# Side-chain preferences at a minibinder interface with a Nocardia MerR regulator

The binder covers a surface of helices and loops on a MerR family transcriptional regulator from Nocardia. One stretch of this surface presents threonine, arginine and tyrosine side chains, and an adjoining stretch mixes aliphatic residues with charged ones. The binder, an 87-residue miniprotein, meets it with its first and third helices. All structures and outcomes described here are computational predictions, and none has been tested experimentally.

Target sequence: MRIGELAERAGTSTRTIRYYEQHGLVRPGRSANGYRVFDEQELEIVRKIRALLELGFDLVDARPFVTCLRSGHRSGDECPESVESLQAKLAEIDEAIDKLSTARQQLSARIRAVADTPPKCEFSL

Starting binder sequence: SPELQREFDRLQDELFDIVLKGSQDAAEAKRRGDEALRRRYKAEFLRRFFSKAGEARAVMRALGSPKAARDVADAERLGRSIIDEFL

Folding the sequences together gives this model.
């Protein structure tokens, strides 16, 4: 497929695919007429990169997953570097959840303390 | 408007050039181990990227195209990824 069909099928822009190519993550072949052509593996790679970026990975962090896919693995998650990267991202997310949960509990406690204290009068702002 | 579409396309090309340069600069600063260079390159990237992204977003709104909105979202996602490369 050409870059326009790849972009449509991946749900992205041709500029995004060119950017991935410039980063060495996506590799076009050539047709007999010299046009850049992409196969189903390149579509899978583009979809993988997009999914990783949506999870908060940066583009450099996508490289182990791309390498894993090109080694013949189905999802790109199966390689040791990919597993380590997934585990590290999960730990970051768990830490962020814990911080937000603590902040939520602190705010909830302050609101409850106001509600449990009999007011002399209620201020409107 | 063919003029608005050409302006949008030019702005998007400039955005992706800024993103590519930012990634190259982040790699250079990391390779050299130069924290002052890293901070300077990061500040330059942020200034140029958000200034140009603002221009592209304004033209996107004038176009009213769902495709233009998707293209802006993709560029902004990549720009955010570059910020993390400076870490």
């Amino acid at each position: 497929m050409r870059i326009g069909e790849l972009a449509e099928r991946a749900g992205t822009s041709t500029r995004t695919i060119r950017y991935y190519e410039q980063h060495g993550l996506v590799r076009p072949g050539r047709s007999a007429n010299g046009y850049r052509v992409f196969d189903e593996q390149e579509l899978e790679i583009v979809r993988k990169i997009r999914a990783l970026l949506e999870l908060g990975f940066d583009l450099v962090d996508a490289r182990p997953f791309v390498t894993c896919l090109r080694s013949g693995h189905r999802s790109g998650d199966e390689c040791p570097e990919s597993v380590e990267s997934l585990q590290a991202k999960l730990a970051e997310i768990d830490e962020a959840i814990d911080k937000l949960s603590t902040a939520r509990q602190q705010l909830s406690a302050r609101i409850r303390a106001v509600a449990d204290t009999p007011p002399k009068c209620e201020f409107s702002l | 408007s063919p003029e608005l579409q050409r302006e949008f396309d030019r702005l998007q090309d400039e955005l992706f050039d800024i993103v590519l340069k930012g990634s190259q600069d982040a790699a250079e600063a990391k390779r050299r181990g130069d924290e002052a260079l890293r901070r300077r390159y990061k500040a330059e990237f942020l200034r140029r990227f958000f200034s140009k992204a603002g221009e592209a977003r304004a033209v996107m709104r004038a176009l009213g195209s769902p495709k233009a909105a998707r293209d802006v979202a993709d560029a902004e996602r990549l720009g955010r990824s570059i910020i993390d490369e400076f870490l």

Each variant makes one substitution in the parent sequence, meaning the best design up to that point. A substitution is carried forward only if its variant ranks above that parent.

## Helix 3 beside target Thr12 and Arg50

D74N replaces binder Asp74, which hydrogen bonds to target Thr12 and forms a salt bridge with target Arg50. The predicted affinity conferred by D74N trails that of the parent sequence. The variant has no reliable binding pose, so its contacts cannot be assigned. Because asparagine keeps roughly the shape of aspartate, the missing negative charge is the probable cause.

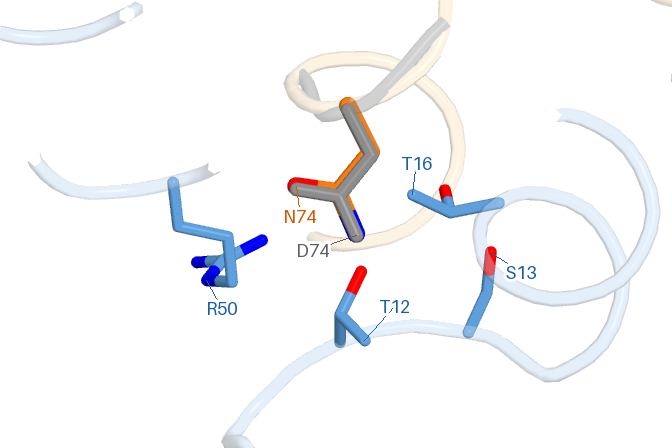
D74N laid onto the parent's pose, with the old side chain in gray, the new one in orange, and target Thr12, Ser13, Thr16 and Arg50 in blue. Throughout, dashed lines are the polar contacts of just the one model drawn; the description keeps to bonds found in a majority of the models.

## Helix 1 along target Arg15 and Tyr19

L20A shortens binder Leu20, which rests against target Tyr19 and Gln22. Against the target, this variant is predicted to perform on par with the parent sequence, and it is not retained. Ala20 only grazes Tyr19. Elsewhere, binder Asp9 loses its salt bridge to target Arg15, and binder Glu85 leaves target Val60. None of these contacts appears essential.

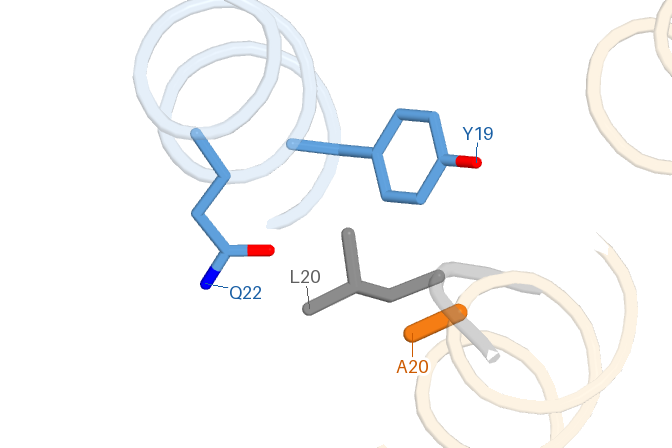
L20A with target Tyr19 and Gln22.

F16L removes the ring of binder Phe16, which lies across target Arg15, Thr16 and Tyr19. The substitution is likely a setback for predicted binding. Leu16 cannot be placed with confidence, but a reasonable inference is that a broad aromatic face spans this patch better than a smaller, branched side chain.

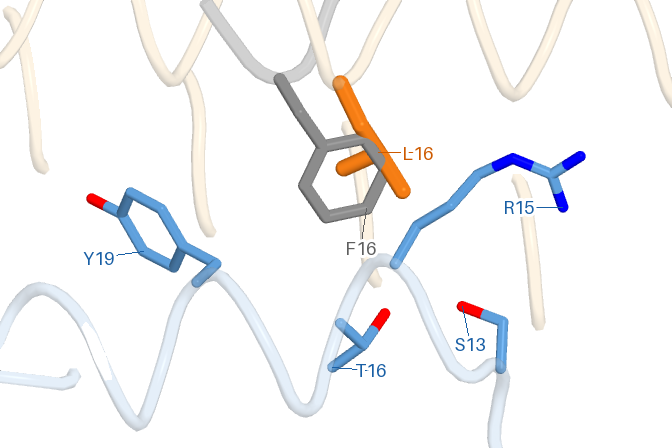
F16L with target Ser13, Arg15, Thr16 and Tyr19.

D9T alters binder Asp9, which engages target Arg15 through a salt bridge and a hydrogen bond from its own backbone. Given D9T, the variant is expected to fall short of the parent sequence in binding the target. Its pose is uncertain. Threonine removes the charge, and its beta-branching suits helices poorly, so it may also disturb the backbone that meets Arg15.

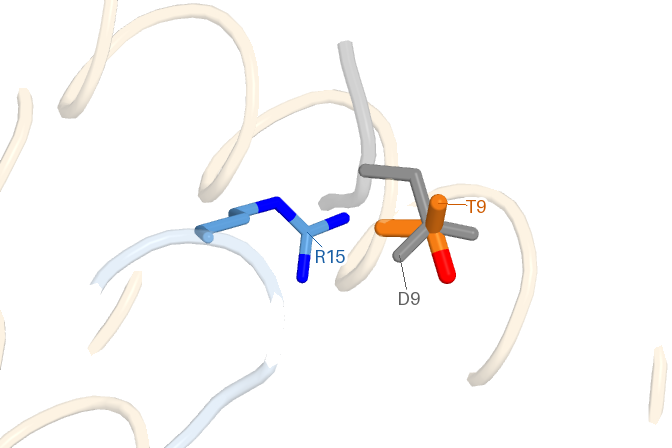
D9T with target Arg15.

D9W puts a bulky indole in place of the same aspartate, the partner of target Arg15. As long as D9W is included, the binder is predicted to underperform the parent sequence. Again, no dependable pose emerges. Tryptophan may be too large and nonpolar for this site, although the effect of bulk cannot be separated from the loss of charge.

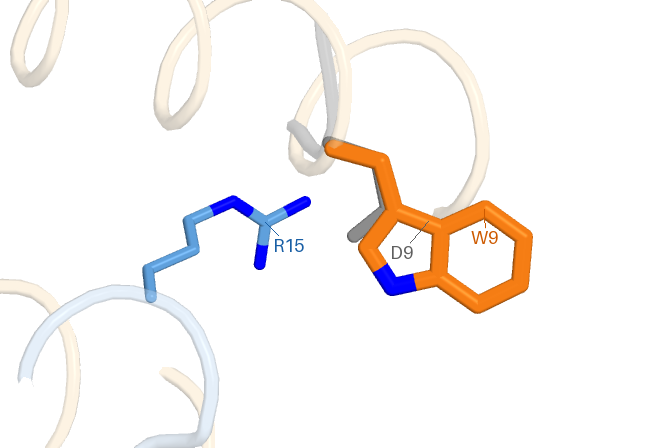
D9W overlaid on the parent's pose, beside target Arg15.

## Helix 3 from target Arg50 to the adjoining loop

D84R reverses the charge of binder Asp84, which sits against target Asp58. When D84R is introduced, modelled binding improves, and the variant becomes the parent sequence. Arg84 still contacts Asp58 and adds hydrogen bonds to the target backbone at Gly56 and Phe57. The gain plausibly comes from exchanging an acid next to another acid for a long hydrogen-bond donor that reaches the loop. It comes despite binder Leu20 parting from target Gln22, and binder Glu85 from target Val60.

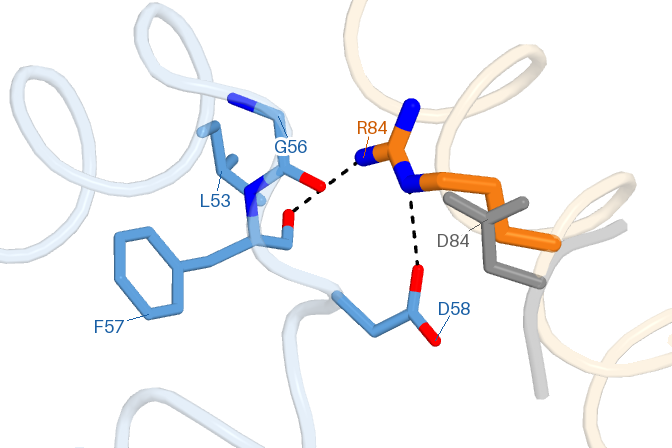
D84R with target Leu53, Gly56, Phe57 and Asp58.

L78K places a charge at binder Leu78, which leans on target Tyr19. The computed affinity conferred by L78K trails that of the parent sequence by a wide margin. The complex is too uncertain to show what Lys78 touches. The position probably needs a nonpolar side chain, since burying an ammonium group without a compensating partner is costly.

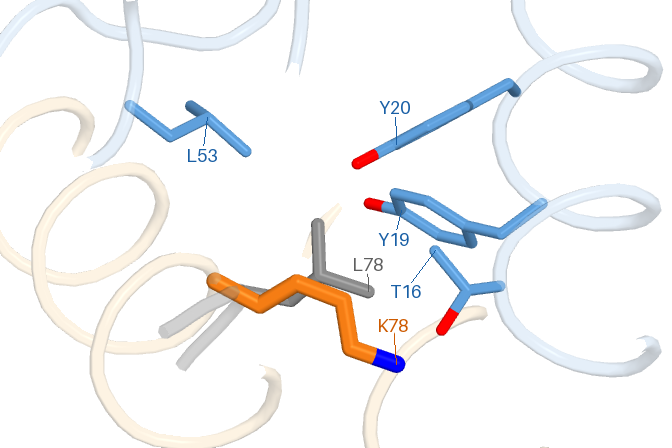
L78K overlaid on the parent's pose, with target Thr16, Tyr19, Tyr20 and Leu53.

R77L replaces binder Arg77, which lies against target Leu53 and Glu54, forms a salt bridge with the latter, and comes close to the like charge of target Arg50. Against the target, the R77L variant is predicted to perform far better than the parent sequence, which it replaces. Leu77 keeps the packing with Leu53 and Glu54. Binder Ser23 gains a hydrogen bond to target His23, while binder Ser81 loses its bond to the backbone of target Leu59. Relief of the repulsion and a better nonpolar match to Leu53 seem to outweigh the lost salt bridge.

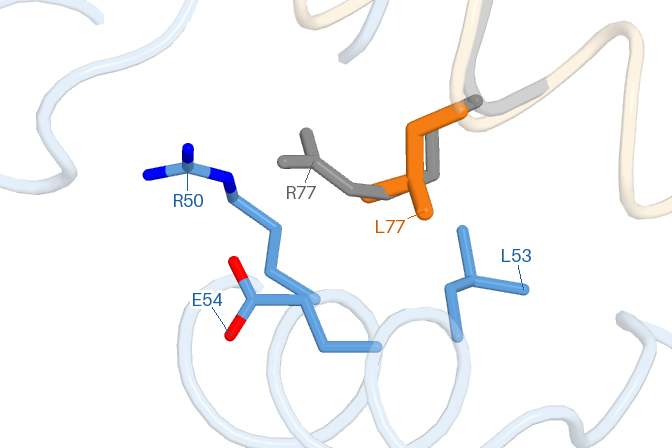
R77L with target Arg50, Leu53 and Glu54.

D74K reverses the charge of binder Asp74, which in this parent touches and hydrogen bonds to target Thr12, bonds to the backbone of target Ser13, and pairs with target Arg50. D74K is likely a large setback for predicted binding. No trustworthy pose is obtained, but lysine would presumably repel Arg50. Together with D74N, this result points to a need for negative charge here.

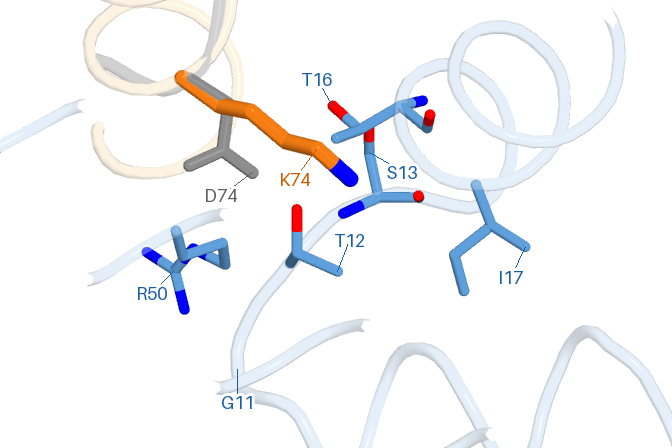
D74K overlaid on the parent's pose, with target residues including Thr12, Ser13 and Arg50.

## Both helices around target Tyr19

V19L lengthens binder Val19, which contacts target Tyr19. Given V19L, the variant is expected to surpass the parent sequence in binding, and the substitution is carried forward. Leu19 keeps the contact and adds a hydrogen bond from its backbone to the tyrosine. Binder Leu20 regains target Gln22 and binder Ser81 regains the backbone of target Leu59, although binder Asp74 loses its bond to target Ser13. Leucine's longer reach and greater helix propensity may seat helix 1 more favorably.

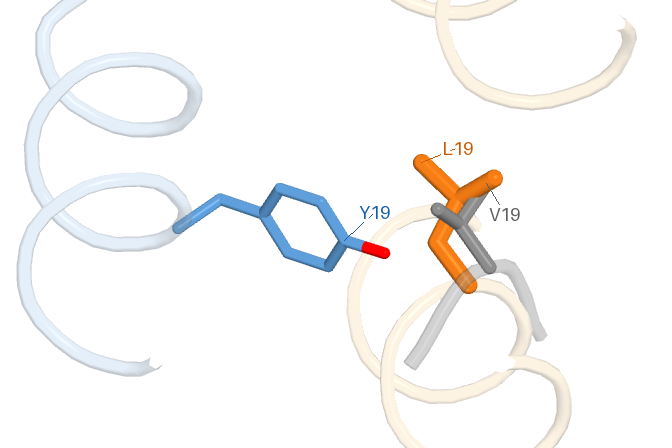
V19L with target Tyr19.

I82V trims binder Ile82, which makes only glancing contact with target Tyr19. With I82V included, the binder is predicted to outbind the parent sequence, so this variant becomes the new parent. Val82 is just as marginal to the interface, and the contacts do not explain the gain.

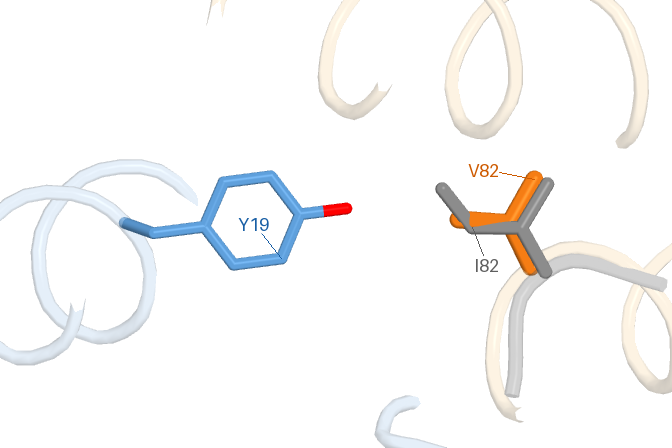
I82V with target Tyr19.

F16Y adds a hydroxyl to binder Phe16, the ring covering target Arg15, Thr16 and Tyr19. When F16Y is introduced, modelled binding holds steady, and the parent keeps phenylalanine. Tyr16 preserves the packing and also hydrogen bonds to Thr16. Read alongside F16L, this suggests that the ring is what matters, with the new bond perhaps only repaying the cost of taking the hydroxyl out of water.

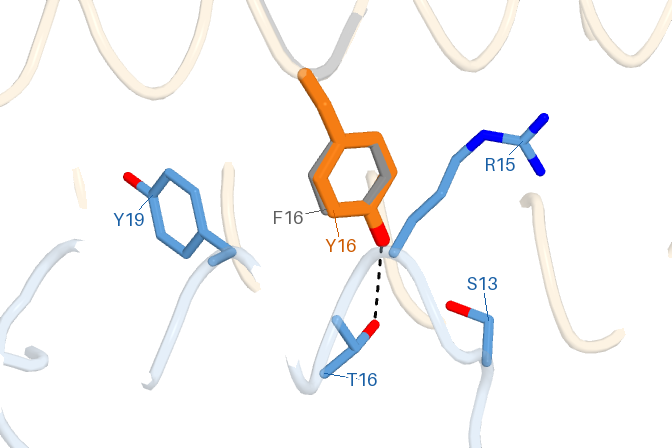
F16Y with target Ser13, Arg15, Thr16 and Tyr19.

## The two ends of the helix 3 contact

R70A truncates binder Arg70, which brushes target Gly11 and Thr12. The predicted affinity conferred by R70A roughly equals that of the parent sequence, which stays unchanged. Ala70 has no persistent contact with the target, while binder Asp74 recovers its bond to the backbone of target Ser13. The arginine appears to contribute little to the interface.

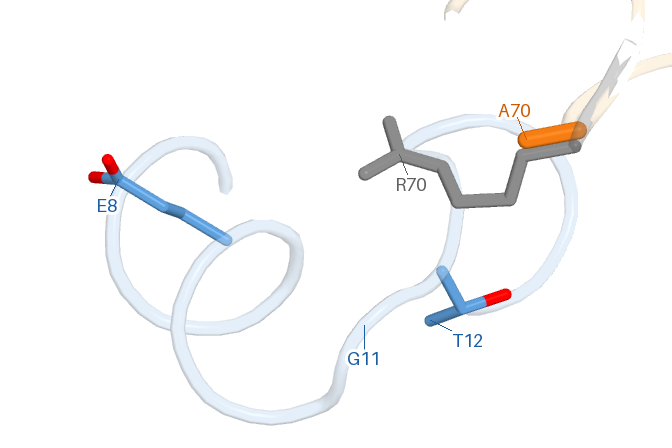
R70A with target Glu8, Gly11 and Thr12.

E85M removes the charge of binder Glu85, which in the current parent lies against target Asp58 and Val60. The variant is predicted to perform on par with the parent sequence and is not adopted. Met85 contacts target Asp58 and Leu59, while binder Leu78 loses touch with Leu59. One nonpolar contact may simply be traded for another.

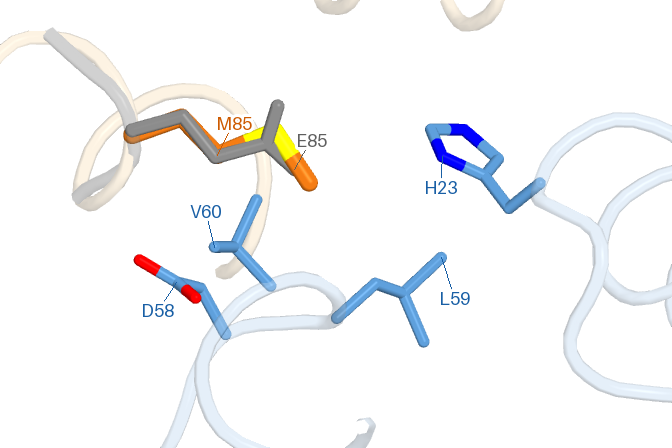
E85M with target His23, Asp58, Leu59 and Val60.

## The aspartates facing target Arg15

D13N neutralizes binder Asp13, which forms a salt bridge with target Arg15. For predicted binding, D13N is likely a wash, and the aspartate stays. Asn13 hydrogen bonds to the same arginine. A neutral polar partner seems sufficient, at least while binder Asp9 supplies a charge nearby.

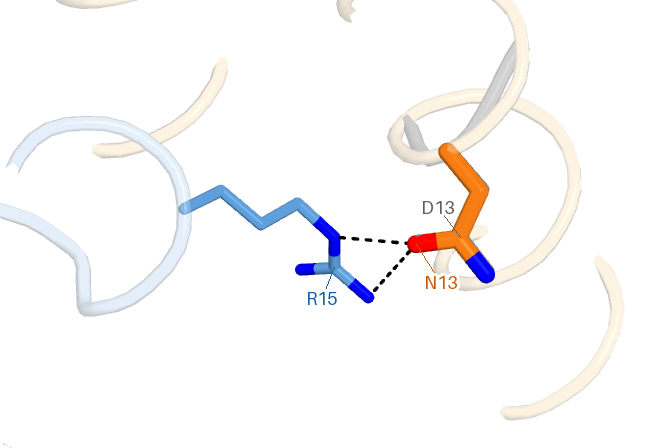
D13N with target Arg15.

D9H substitutes binder Asp9, which still holds target Arg15 by a salt bridge and a backbone hydrogen bond. Given D9H, the variant is expected to bind about as well as the parent sequence, and it is not carried forward. His9 keeps only the backbone bond, so the charge appears dispensable here. Histidine may preserve the local geometry better than threonine or tryptophan. However, those substitutions were made in the starting design, and the present parent may simply be more tolerant.

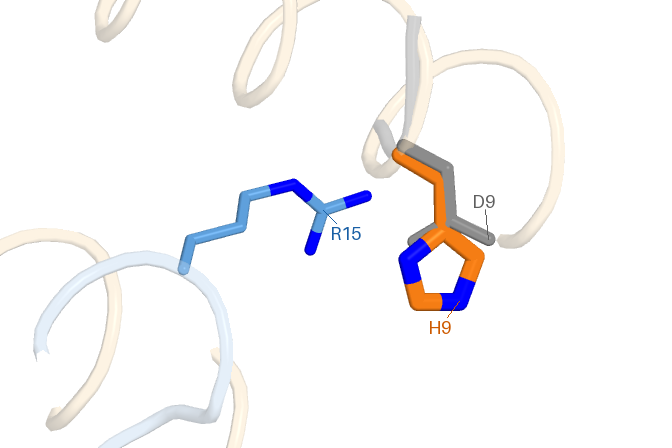
D9H with target Arg15.

## Helix 3 between target Tyr19 and Leu59

L78Y enlarges binder Leu78, which now contacts target Tyr19 and Leu59. As long as L78Y is included, the binder is predicted to underperform the parent sequence severely. Tyr78 presses against target Thr16, Tyr19, Tyr20 and Leu53 and hydrogen bonds to target Tyr20 and Arg50, while binder Arg84 gains a salt bridge with target Asp58.

On helix 1, however, binder Leu19 loses its backbone bond to target Tyr19, binder Leu20 separates from that tyrosine, and binder Ser23 loses its bond to target His23. The larger ring may displace helix 1, so that a richer set of local contacts comes at the expense of the overall fit. As with L78K, the site seems to prefer a nonpolar side chain of moderate size.

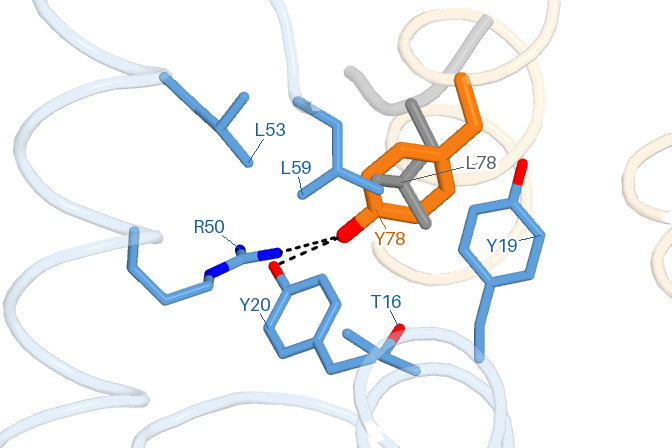
L78Y with target Thr16, Tyr19, Tyr20, Arg50, Leu53 and Leu59.

## The interface as a whole

The best design combines D84R, R77L, V19L and I82V. It is predicted to bind far better than the starting design, and its interface is modelled with confidence.

Final binder sequence: SPELQREFDRLQDELFDILLKGSQDAAEAKRRGDEALRRRYKAEFLRRFFSKAGEARAVMRALGSPKAARDVADAELLGRSVIREFL

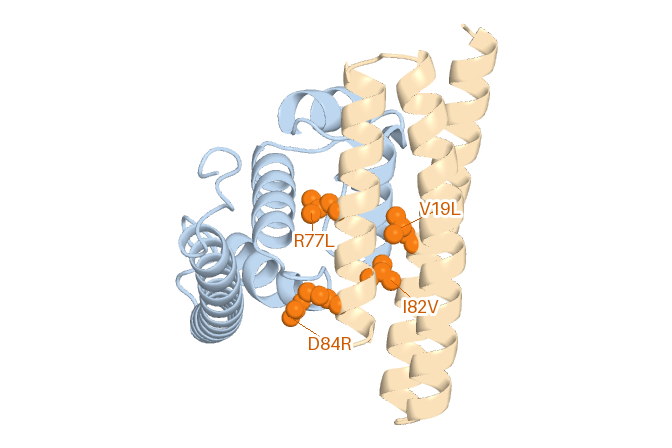
The final complex, with the target in pale blue, the binder in pale orange, and side chains that differ from the start as orange spheres.

On binder helix 1, the predictions favor an aromatic ring at position 16, either phenylalanine or tyrosine, across target Arg15, Thr16 and Tyr19, and leucine over valine at position 19. On helix 3, they favor aspartate at 74 to pair with target Arg50, leucine at 77 against target Leu53, leucine at 78 against target Tyr19 and Leu59, and arginine at 84. In the final complex, that arginine bonds to the backbone of target Gly56, rests on target Asp58 and forms a salt bridge with target Glu92, despite the like charge of target Lys89 nearby. Valine is preferred to isoleucine at binder position 82, for no evident structural reason.

Binder positions 13, 20, 70 and 85 each tolerate the one substitution tested, and position 9 accepts histidine in the final background. The predictions argue against removing or reversing the charge at 74, placing lysine or tyrosine at 78, giving up the ring at 16 and, at least in the starting background, using threonine or tryptophan at 9. They also disfavor setting a like charge beside target Arg50 from position 77, or beside target Asp58 from position 84.